Mutational analysis of a minibinder against a MarR family regulator

The target was a MarR family transcriptional regulator from Propionibacteriales.

Target sequence: MSIEQQRVWRAWLLGSAHIASRLSQDLRRHGLELCEYEILASLSEADDYAVRMSVLATEVHQSRSRLTHTVKRLEARGLVTREPDVRDRRGVVARLSPAGIDLLRQAAPDHLRTVRHIFVDPVDPEDFAAMGRAMRAVLSVPD

Starting binder sequence: AEPLIRALLRDGELESAIYFIDRYLERFARESADPGAAARAFVRIADEMPRVIPADQEGVLEEFRERLVELRDSGIFDPEALREVLREQ

Predicted structure:
Amino acid sequence: MSIEQQRVWRAWLLGSAHIASRLSQDLRRHGLELCEYEILASLSEADDYAVRMSVLATEVHQSRSRLTHTVKRLEARGLVTREPDVRDRRGVVARLSPAGIDLLRQAAPDHLRTVRHIFVDPVDPEDFAAMGRAMRAVLSVPD
Amino acid sequence: AEPLIRALLRDGELESAIYFIDRYLERFARESADPGAAARAFVRIADEMPRVIPADQEGVLEEFRERLVELRDSGIFDPEALREVLREQ
Repeated sequence: MSIEQQRVWRAWLLGSAHIASRLSQDLRRHGLELCEYEILASLSEADDYAVRMSVLATEVHQSRSRLTHTVKRLEARGLVTREPDVRDRRGVVARLSPAGIDLLRQAAPDHLRTVRHIFVDPVDPEDFAAMGRAMRAVLSVPD
Repeated sequence: AEPLIRALLRDGELESAIYFIDRYLERFARESADPGAAARAFVRIADEMPRVIPADQEGVLEEFRERLVELRDSGIFDPEALREVLREQ
């Protein structure tokens, strides 16, 4: 890496950590960790609010075992339920409960205002668009 | 998706509602289980927006609603077309 590339890399590391820290801090007012919020939001995008656990793990970029532990905590709080997949007897489907929908309704506006404040507003729109292109390129690298 | 989106609109949280609409459409474009379902959900949401919108956000929300209704009336029930309407907001 060039010196300029190294500086961009370090700025990205620090900037992403700063963003994550601030988002996590704000979500705790709603009793949520950032990873928990992302799971609830992903479920809310599905028809009938249900997603197979294997698909959900891919969507939130977690291992199946880590996802299972987080979903168990959400289930214990009544925010999510788990049920067998009728189409695949070894599959498990996670479903957002009415209480989970209600928590998202309360938390999402605050969360998105923080995202706008810390990530969107301080960045020149041209730089913001370029960052989107850069991250799409990163996401295209195979595992 | 519709119950959360309707609740956010009723609360006057337009930006949050648009965000979840876009996430829903992006998921449908990727998975394509029933692309007509997303378009039908947006038509229902557009039909209800004037009844749930707070007066202080009425101008912005009415422009957005008008764009959704134009898309409905054009006969387009394609999630990608709806995404383009959302992107213009």

All structures were computed models of the complex, and the binding outcomes drawn from them were predictions, not measurements.

1. The first mutant combined A1V and R23W. In the starting binder, Ala1 made a backbone hydrogen bond to target Tyr49, while Arg23, in helix 2, lay against target Ala41 and formed a salt bridge with Glu45. With these mutations in the binder, predicted affinity fell sharply. No reliable pose emerged, plausibly because bulky, neutral tryptophan could not pair with the glutamate, although A1V may have contributed. The starting design remained the incumbent.

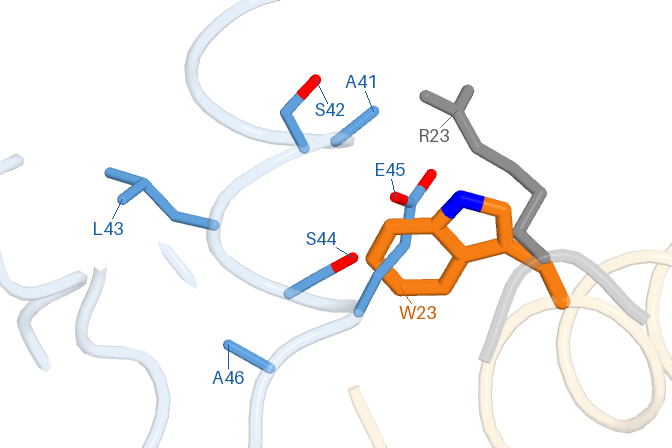
R23W, overlaid on the earlier pose near target Ala41 and Glu45, with the old side chain gray, the new one orange and target residues blue. Here and below, any dashes link polar atoms that lie close in one sampled model; the description keeps to bonds found in a majority of the models.

2. R27I and E31F altered helix 2, where Arg27 touched target Glu45, Ala46 and Val51 and paired with Glu59, an acid that also lay near binder Glu31. Swapping them in left a much weaker predicted binder, which could not be placed with confidence. Any relief of repulsion at position 31 was probably outweighed by the loss of the arginine's charge.

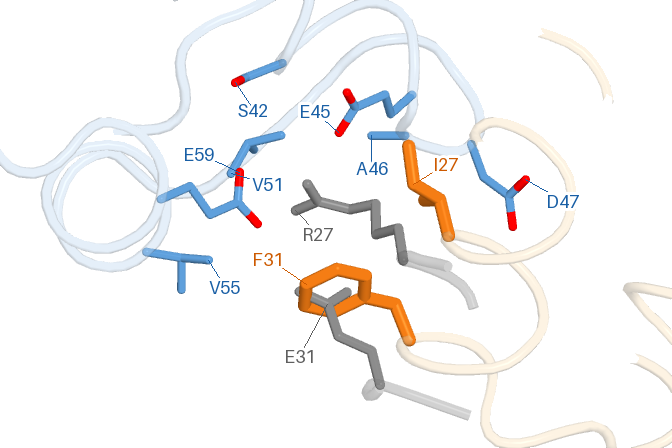
R27I and E31F, superimposed on the earlier pose beside target Glu45, Val51 and Glu59.

3. Y19F removed the hydroxyl from a helix 2 tyrosine resting on target Leu112, and E88R reversed a helix 5 charge that had no lasting target contact. Predicted engagement was comparable to the incumbent's, and neither mutation was kept. Phe19 still met Leu112, suggesting that the hydroxyl was dispensable, though binder Phe20 and Arg23 lost contact with target Ala41.

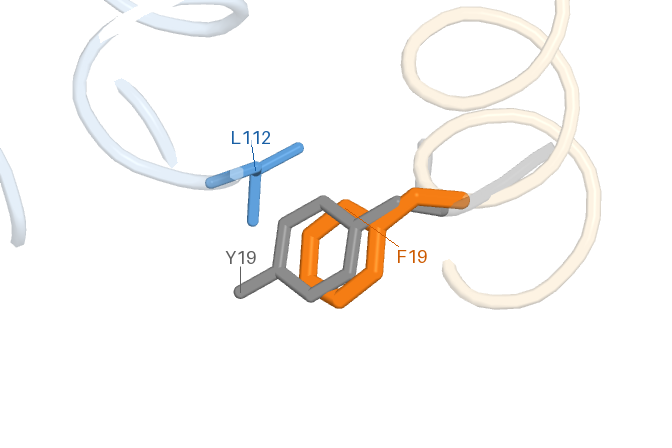
Y19F beside target Leu112.

4. F20A and R27M changed two helix 2 residues: Phe20, which lay against target Ala41, Leu104 and Ala108, and Arg27, the partner of target Glu59. Their effect was to weaken predicted binding. The model gave no dependable pose. Reduced nonpolar bulk and a lost salt bridge were both plausible causes, but could not be separated.

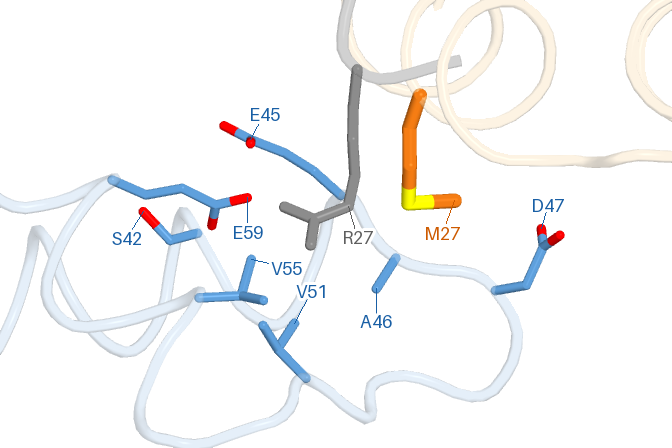
R27M, overlaid on the earlier pose near target Glu45, Ala46 and Glu59.

5. P3D replaced a helix 1 proline touching target Tyr49, and Y19R replaced the ring on target Leu112. This variant was predicted to bind far less strongly, and its position on the target was uncertain. Both mutations put charges against largely nonpolar partners, which would be expected to offer little compensation for shedding water.

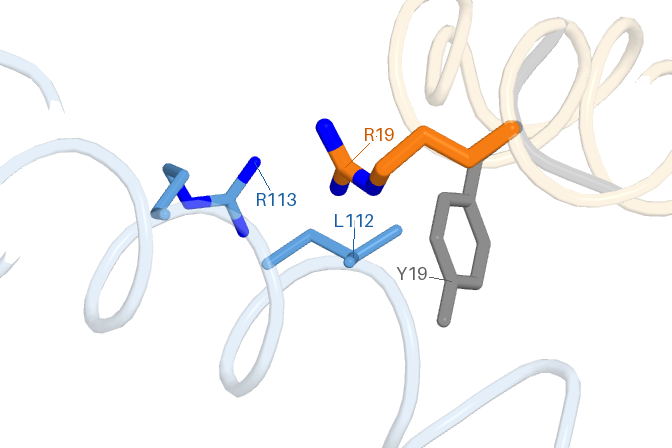
Y19R, placed on the earlier pose beside target Leu112 and Arg113.

6. A1L changed the terminal residue hydrogen-bonded to target Tyr49, and S16A changed a helix 2 serine lying against target Pro109. Given these mutations, predicted binding rose. Leu1 made no persistent contact, whereas Ala16 stayed against Pro109. A methyl group probably suited the proline ring better than a hydroxyl, although neither mutation was tested alone. Both passed into the new incumbent.

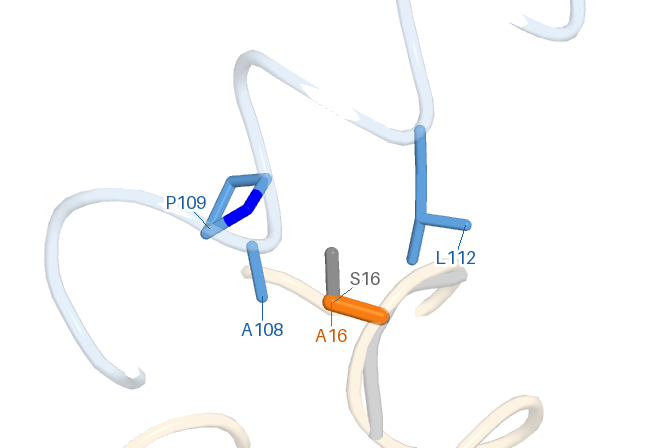
S16A with target Ala108, Pro109 and Leu112.

7. E15Q and F28W both fell in helix 2, where Glu15 paired with target Arg116 and Phe28 only grazed target Asp47. When they were introduced, computed affinity fell steeply, and no convincing complex formed. Glutamine gave up the charge pairing, but the greater burden may have been a larger ring beside an aspartate.

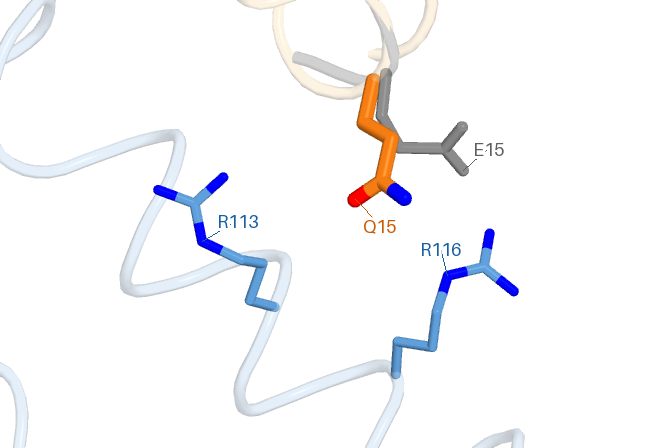
E15Q, superimposed on the earlier pose near target Arg113 and Arg116.

8. F28K replaced the same phenylalanine at the edge of target Asp47, while V69A shortened a helix 4 residue outside the interface. With the pair swapped in, the design became a much stronger predicted binder. Lys28 formed a salt bridge with Asp47, and Ala69 remained out of contact. Charge complementarity was the likeliest explanation, though an effect of V69A on the fold could not be excluded. This mutant became the incumbent.

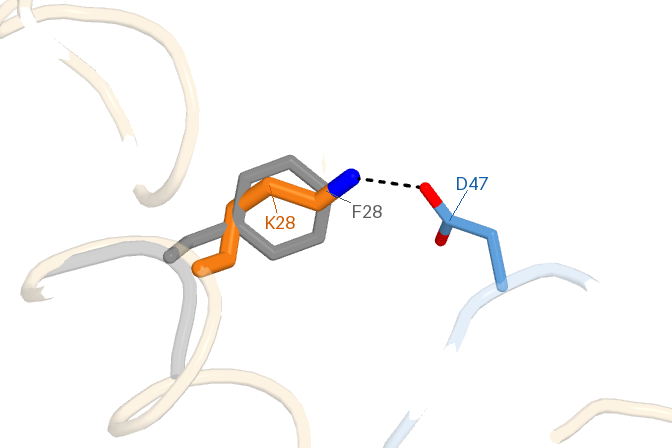
F28K beside target Asp47.

9. E13W and F20M replaced the loop residue Glu13, which touched target Pro109 and paired with Arg113, and Phe20, which now lay on target Ala41 and Ala108. Modelled engagement was greatly reduced relative to the incumbent. No pose was trustworthy, but loss of the loop's salt bridge was a reasonable suspect, with an unknown contribution from the methionine.

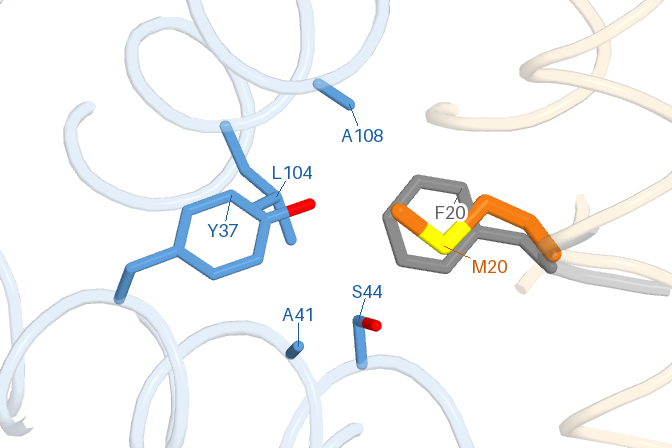
F20M among target Ala41, Leu104 and Ala108.

10. E2M altered a helix 1 residue that brushed target Tyr49, and A16M enlarged the alanine facing target Pro109. Together they weakened predicted binding severely. Met2 still only brushed Tyr49, while Met16 reached target Ala108, Pro109 and Leu112. However, binder Leu8 and Glu13 left Pro109, Glu13 lost target Arg113, and binder Glu31 approached the like charge of target Asp47. The longer side chain at position 16 probably wedged neighbouring contacts apart.

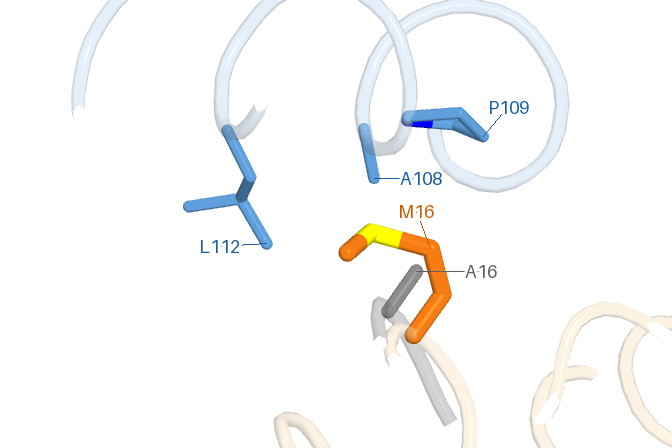
A16M with target Ala108, Pro109 and Leu112.

11. A7E changed a helix 1 alanine lying along target Arg105, and Y19M changed the tyrosine on target Leu112. The variant was expected to bind less strongly. Both contacts persisted, so they did not explain the decline. Glu7 gained no salt bridge to Arg105, and flexible methionine may have covered the leucine less well than a ring.

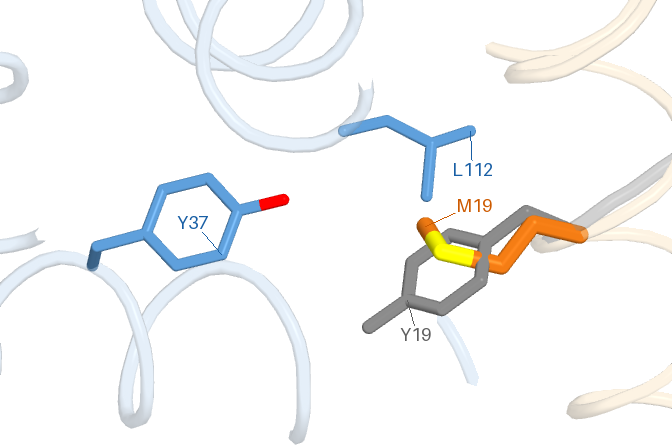
Y19M near target Tyr37 and Leu112.

12. D11Y and E13I removed the acids through which helix 1 and the following loop paired with target Arg105 and Arg113, respectively. Predicted binding dropped sharply, and the binder had no well-defined placement. Neither replacement could balance an arginine's charge, which suggested that this basic stretch of the target needed at least one of the acids.

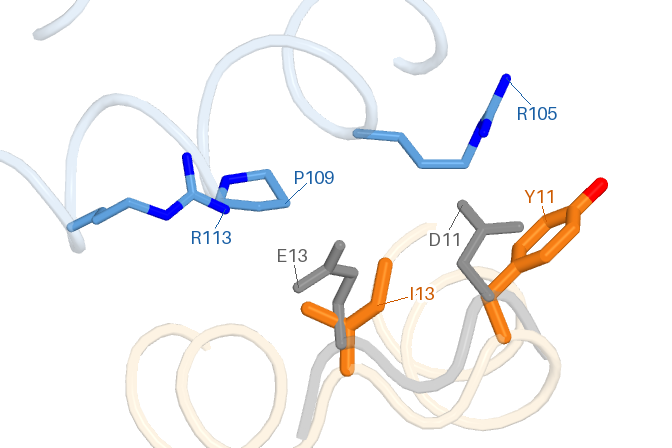
D11Y and E13I with target Arg105, Pro109 and Arg113.

13. E15R reversed the charge facing target Arg116, and R23T shortened an arginine that by now bridged target Glu38 and Glu45 and touched Ala41. With both in place, predicted affinity fell. Arg15 sat near the like charge of Arg116, and Thr23 touched Glu45 without any salt bridge. Binder Phe20 also lost target Ala41, and binder Arg27 its bridge to Glu45. Poorer charge matching at either mutated site could have been responsible.

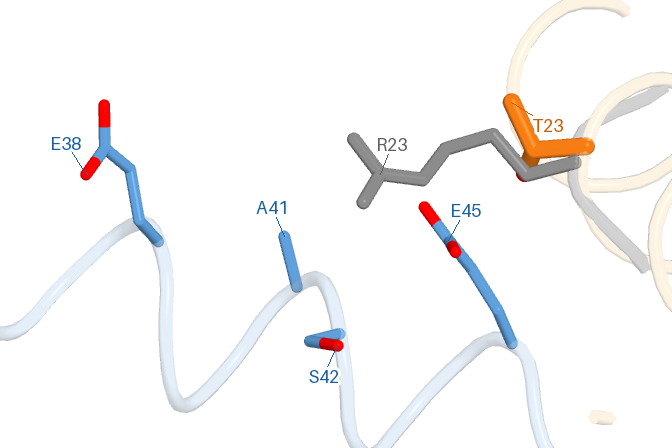
R23T beside target Glu38, Ala41 and Glu45.

14. E13D shortened the acid paired with target Arg113, and E15Y replaced the one paired with target Arg116. The exchange yielded a weaker predicted binder. Asp13 still touched target Pro109 and Tyr15 settled on target Leu112, but neither salt bridge survived. Aspartate apparently lacked the reach for Arg113, implying that length mattered as well as charge.

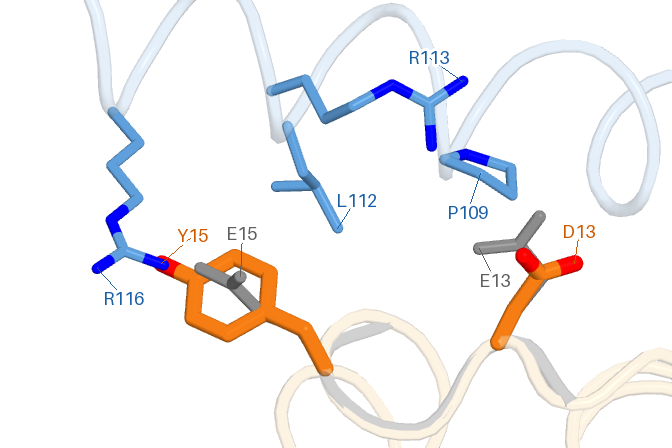
E13D and E15Y with target Pro109, Leu112, Arg113 and Arg116.

15. E15V and F20I put branched aliphatic residues in place of Glu15, the partner of target Arg116, and Phe20, which covered target Ala41 and Ala108. Computed engagement was about equal to that of the incumbent, which was retained. Val15 just reached target Leu112, and Ile20 skimmed target Ser44 and Glu45. Binder Tyr24 gained contact with Glu45 as binder Arg27 lost it, and binder Arg23 left Ala41. Neither the Glu15 bridge nor the Phe20 ring therefore seemed essential.

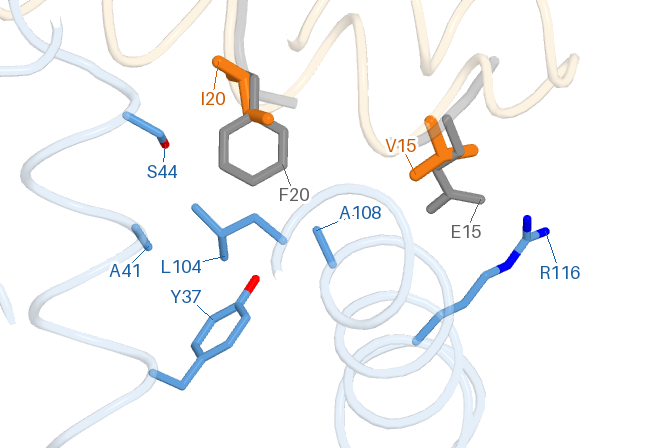
E15V and F20I with target Ala41, Ser44, Ala108 and Arg116.

16. E13N neutralized the partner of target Arg113, and K28F restored phenylalanine in place of the lysine paired with target Asp47. The predicted effect was to weaken binding greatly. The binder adopted a different pose, in which neither new residue held a stable contact. Removing salt bridges at separate parts of the interface probably left the original arrangement poorly anchored.

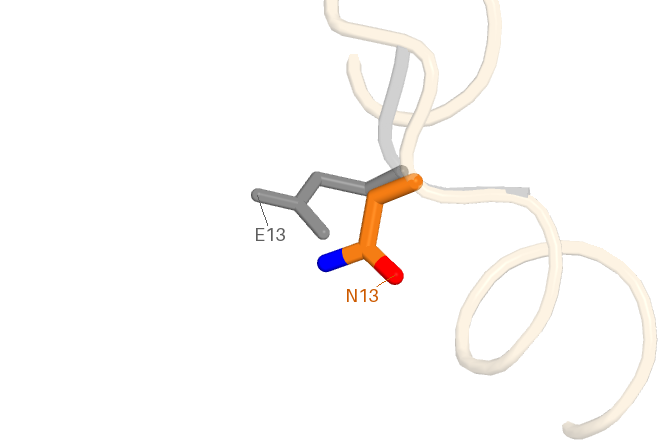
E13N, with the old binder overlaid on the new pose and no target residue near enough to draw.

17. D11N replaced the acid paired with target Arg105, and R23E reversed the charge facing target Glu38 and Glu45. In the prediction, this variant bound far less strongly and found no secure pose. Binder Glu23 would presumably have been repelled by the target's acids, while Asn11 could at best have hydrogen-bonded to the arginine.

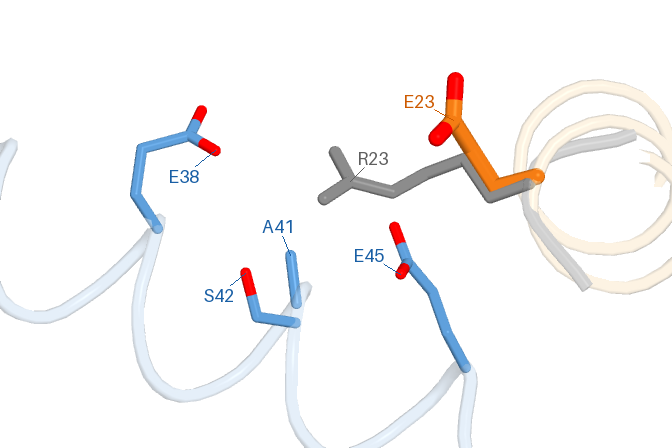
R23E, overlaid on the earlier pose near target Glu38, Ala41 and Glu45.

18. Y24H replaced a helix 2 tyrosine hydrogen-bonded to target Asp47, and R27E replaced the arginine bridging target Glu45 and Glu59. Given this pair, modelled binding dropped steeply. The pose changed, and neither His24 nor Glu27 engaged the target consistently. Charge reversal against an acidic surface was a likely cause, perhaps compounded by histidine's shorter reach.

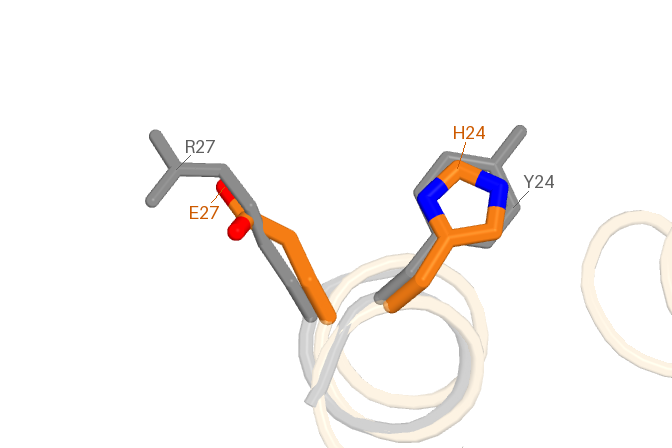
Y24H and R27E, with the old binder superimposed on the new pose and no target residue within drawing range.

19. L1A returned alanine to a terminus where leucine had no regular contact, and P3A replaced the proline against target Tyr49. When both were put into the binder, predicted affinity rose. Ala1 regained its backbone hydrogen bond to Tyr49 and added a main-chain bond with target Ala46, while Ala3 also made a backbone hydrogen bond to Tyr49. Small residues probably let the terminus approach closely, and alanine, unlike proline, offered an amide hydrogen. Both mutations were kept.

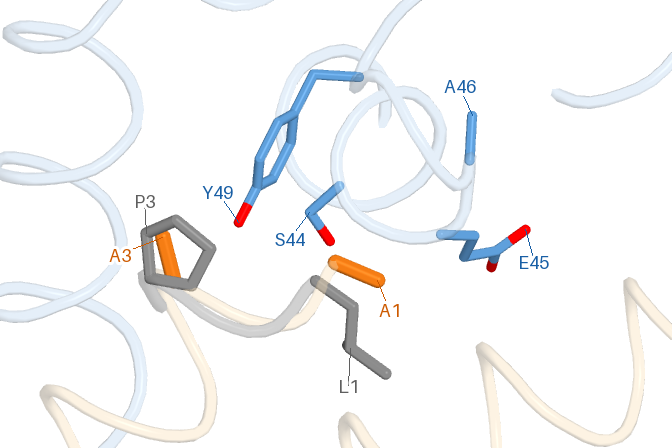
L1A and P3A near target Ala46 and Tyr49.

That mutant was the best design overall and was predicted to bind far better than the start. It carried P3A, S16A, F28K and V69A, position 1 having returned to alanine.

Final binder sequence: AEALIRALLRDGELEAAIYFIDRYLERKARESADPGAAARAFVRIADEMPRVIPADQEGVLEEFRERLAELRDSGIFDPEALREVLREQ

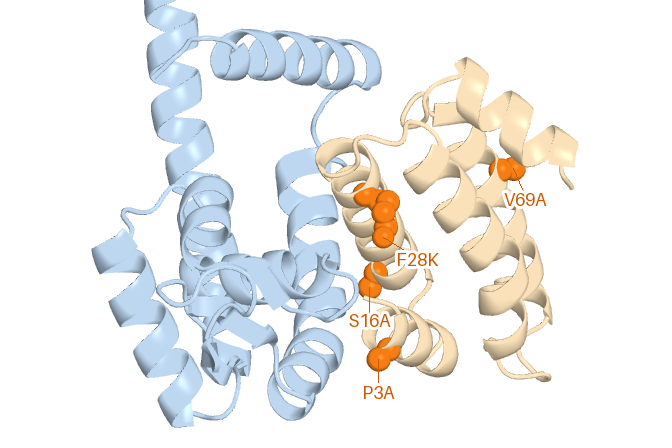
The final complex, with the target pale blue, the binder pale orange and side chains differing from the start shown as orange spheres.

The predictions favored a binder that matched two oppositely charged regions of the target. The acidic region called for positive side chains along binder helix 2: Arg23 facing target Glu38 and Glu45, Arg27 and Arg30 facing target Glu45 and Glu59, and Lys28 facing target Asp47, which also accepted a hydrogen bond from binder Tyr24. The basic region called for binder acids, with Asp11 at target Arg105 and the full length of Glu13 at target Arg113. The bridge from binder Glu15 to target Arg116 appeared optional and was absent from the final model.

Nonpolar and backbone contacts completed the interface. Binder Leu4, Ala7 and Leu8 lay along the target surface formed by Ile101, Leu104, Arg105 and Pro109. The models favored a small alanine at binder position 16 against target Pro109, an aromatic ring at 19 against target Leu112, and a sizeable hydrophobic residue at 20. Alanines at positions 1 and 3 suited backbone hydrogen bonding to the target loop bearing Ala46 and Tyr49.

Because mutations came in pairs, these positional preferences remained inferences. The features to avoid, according to the predictions, were neutral or acidic replacements for binder Arg23 and Arg27, loss of the acids at 11 and 13, a long side chain at 16, charges at 3 and 19, and a bulky aromatic ring at 28.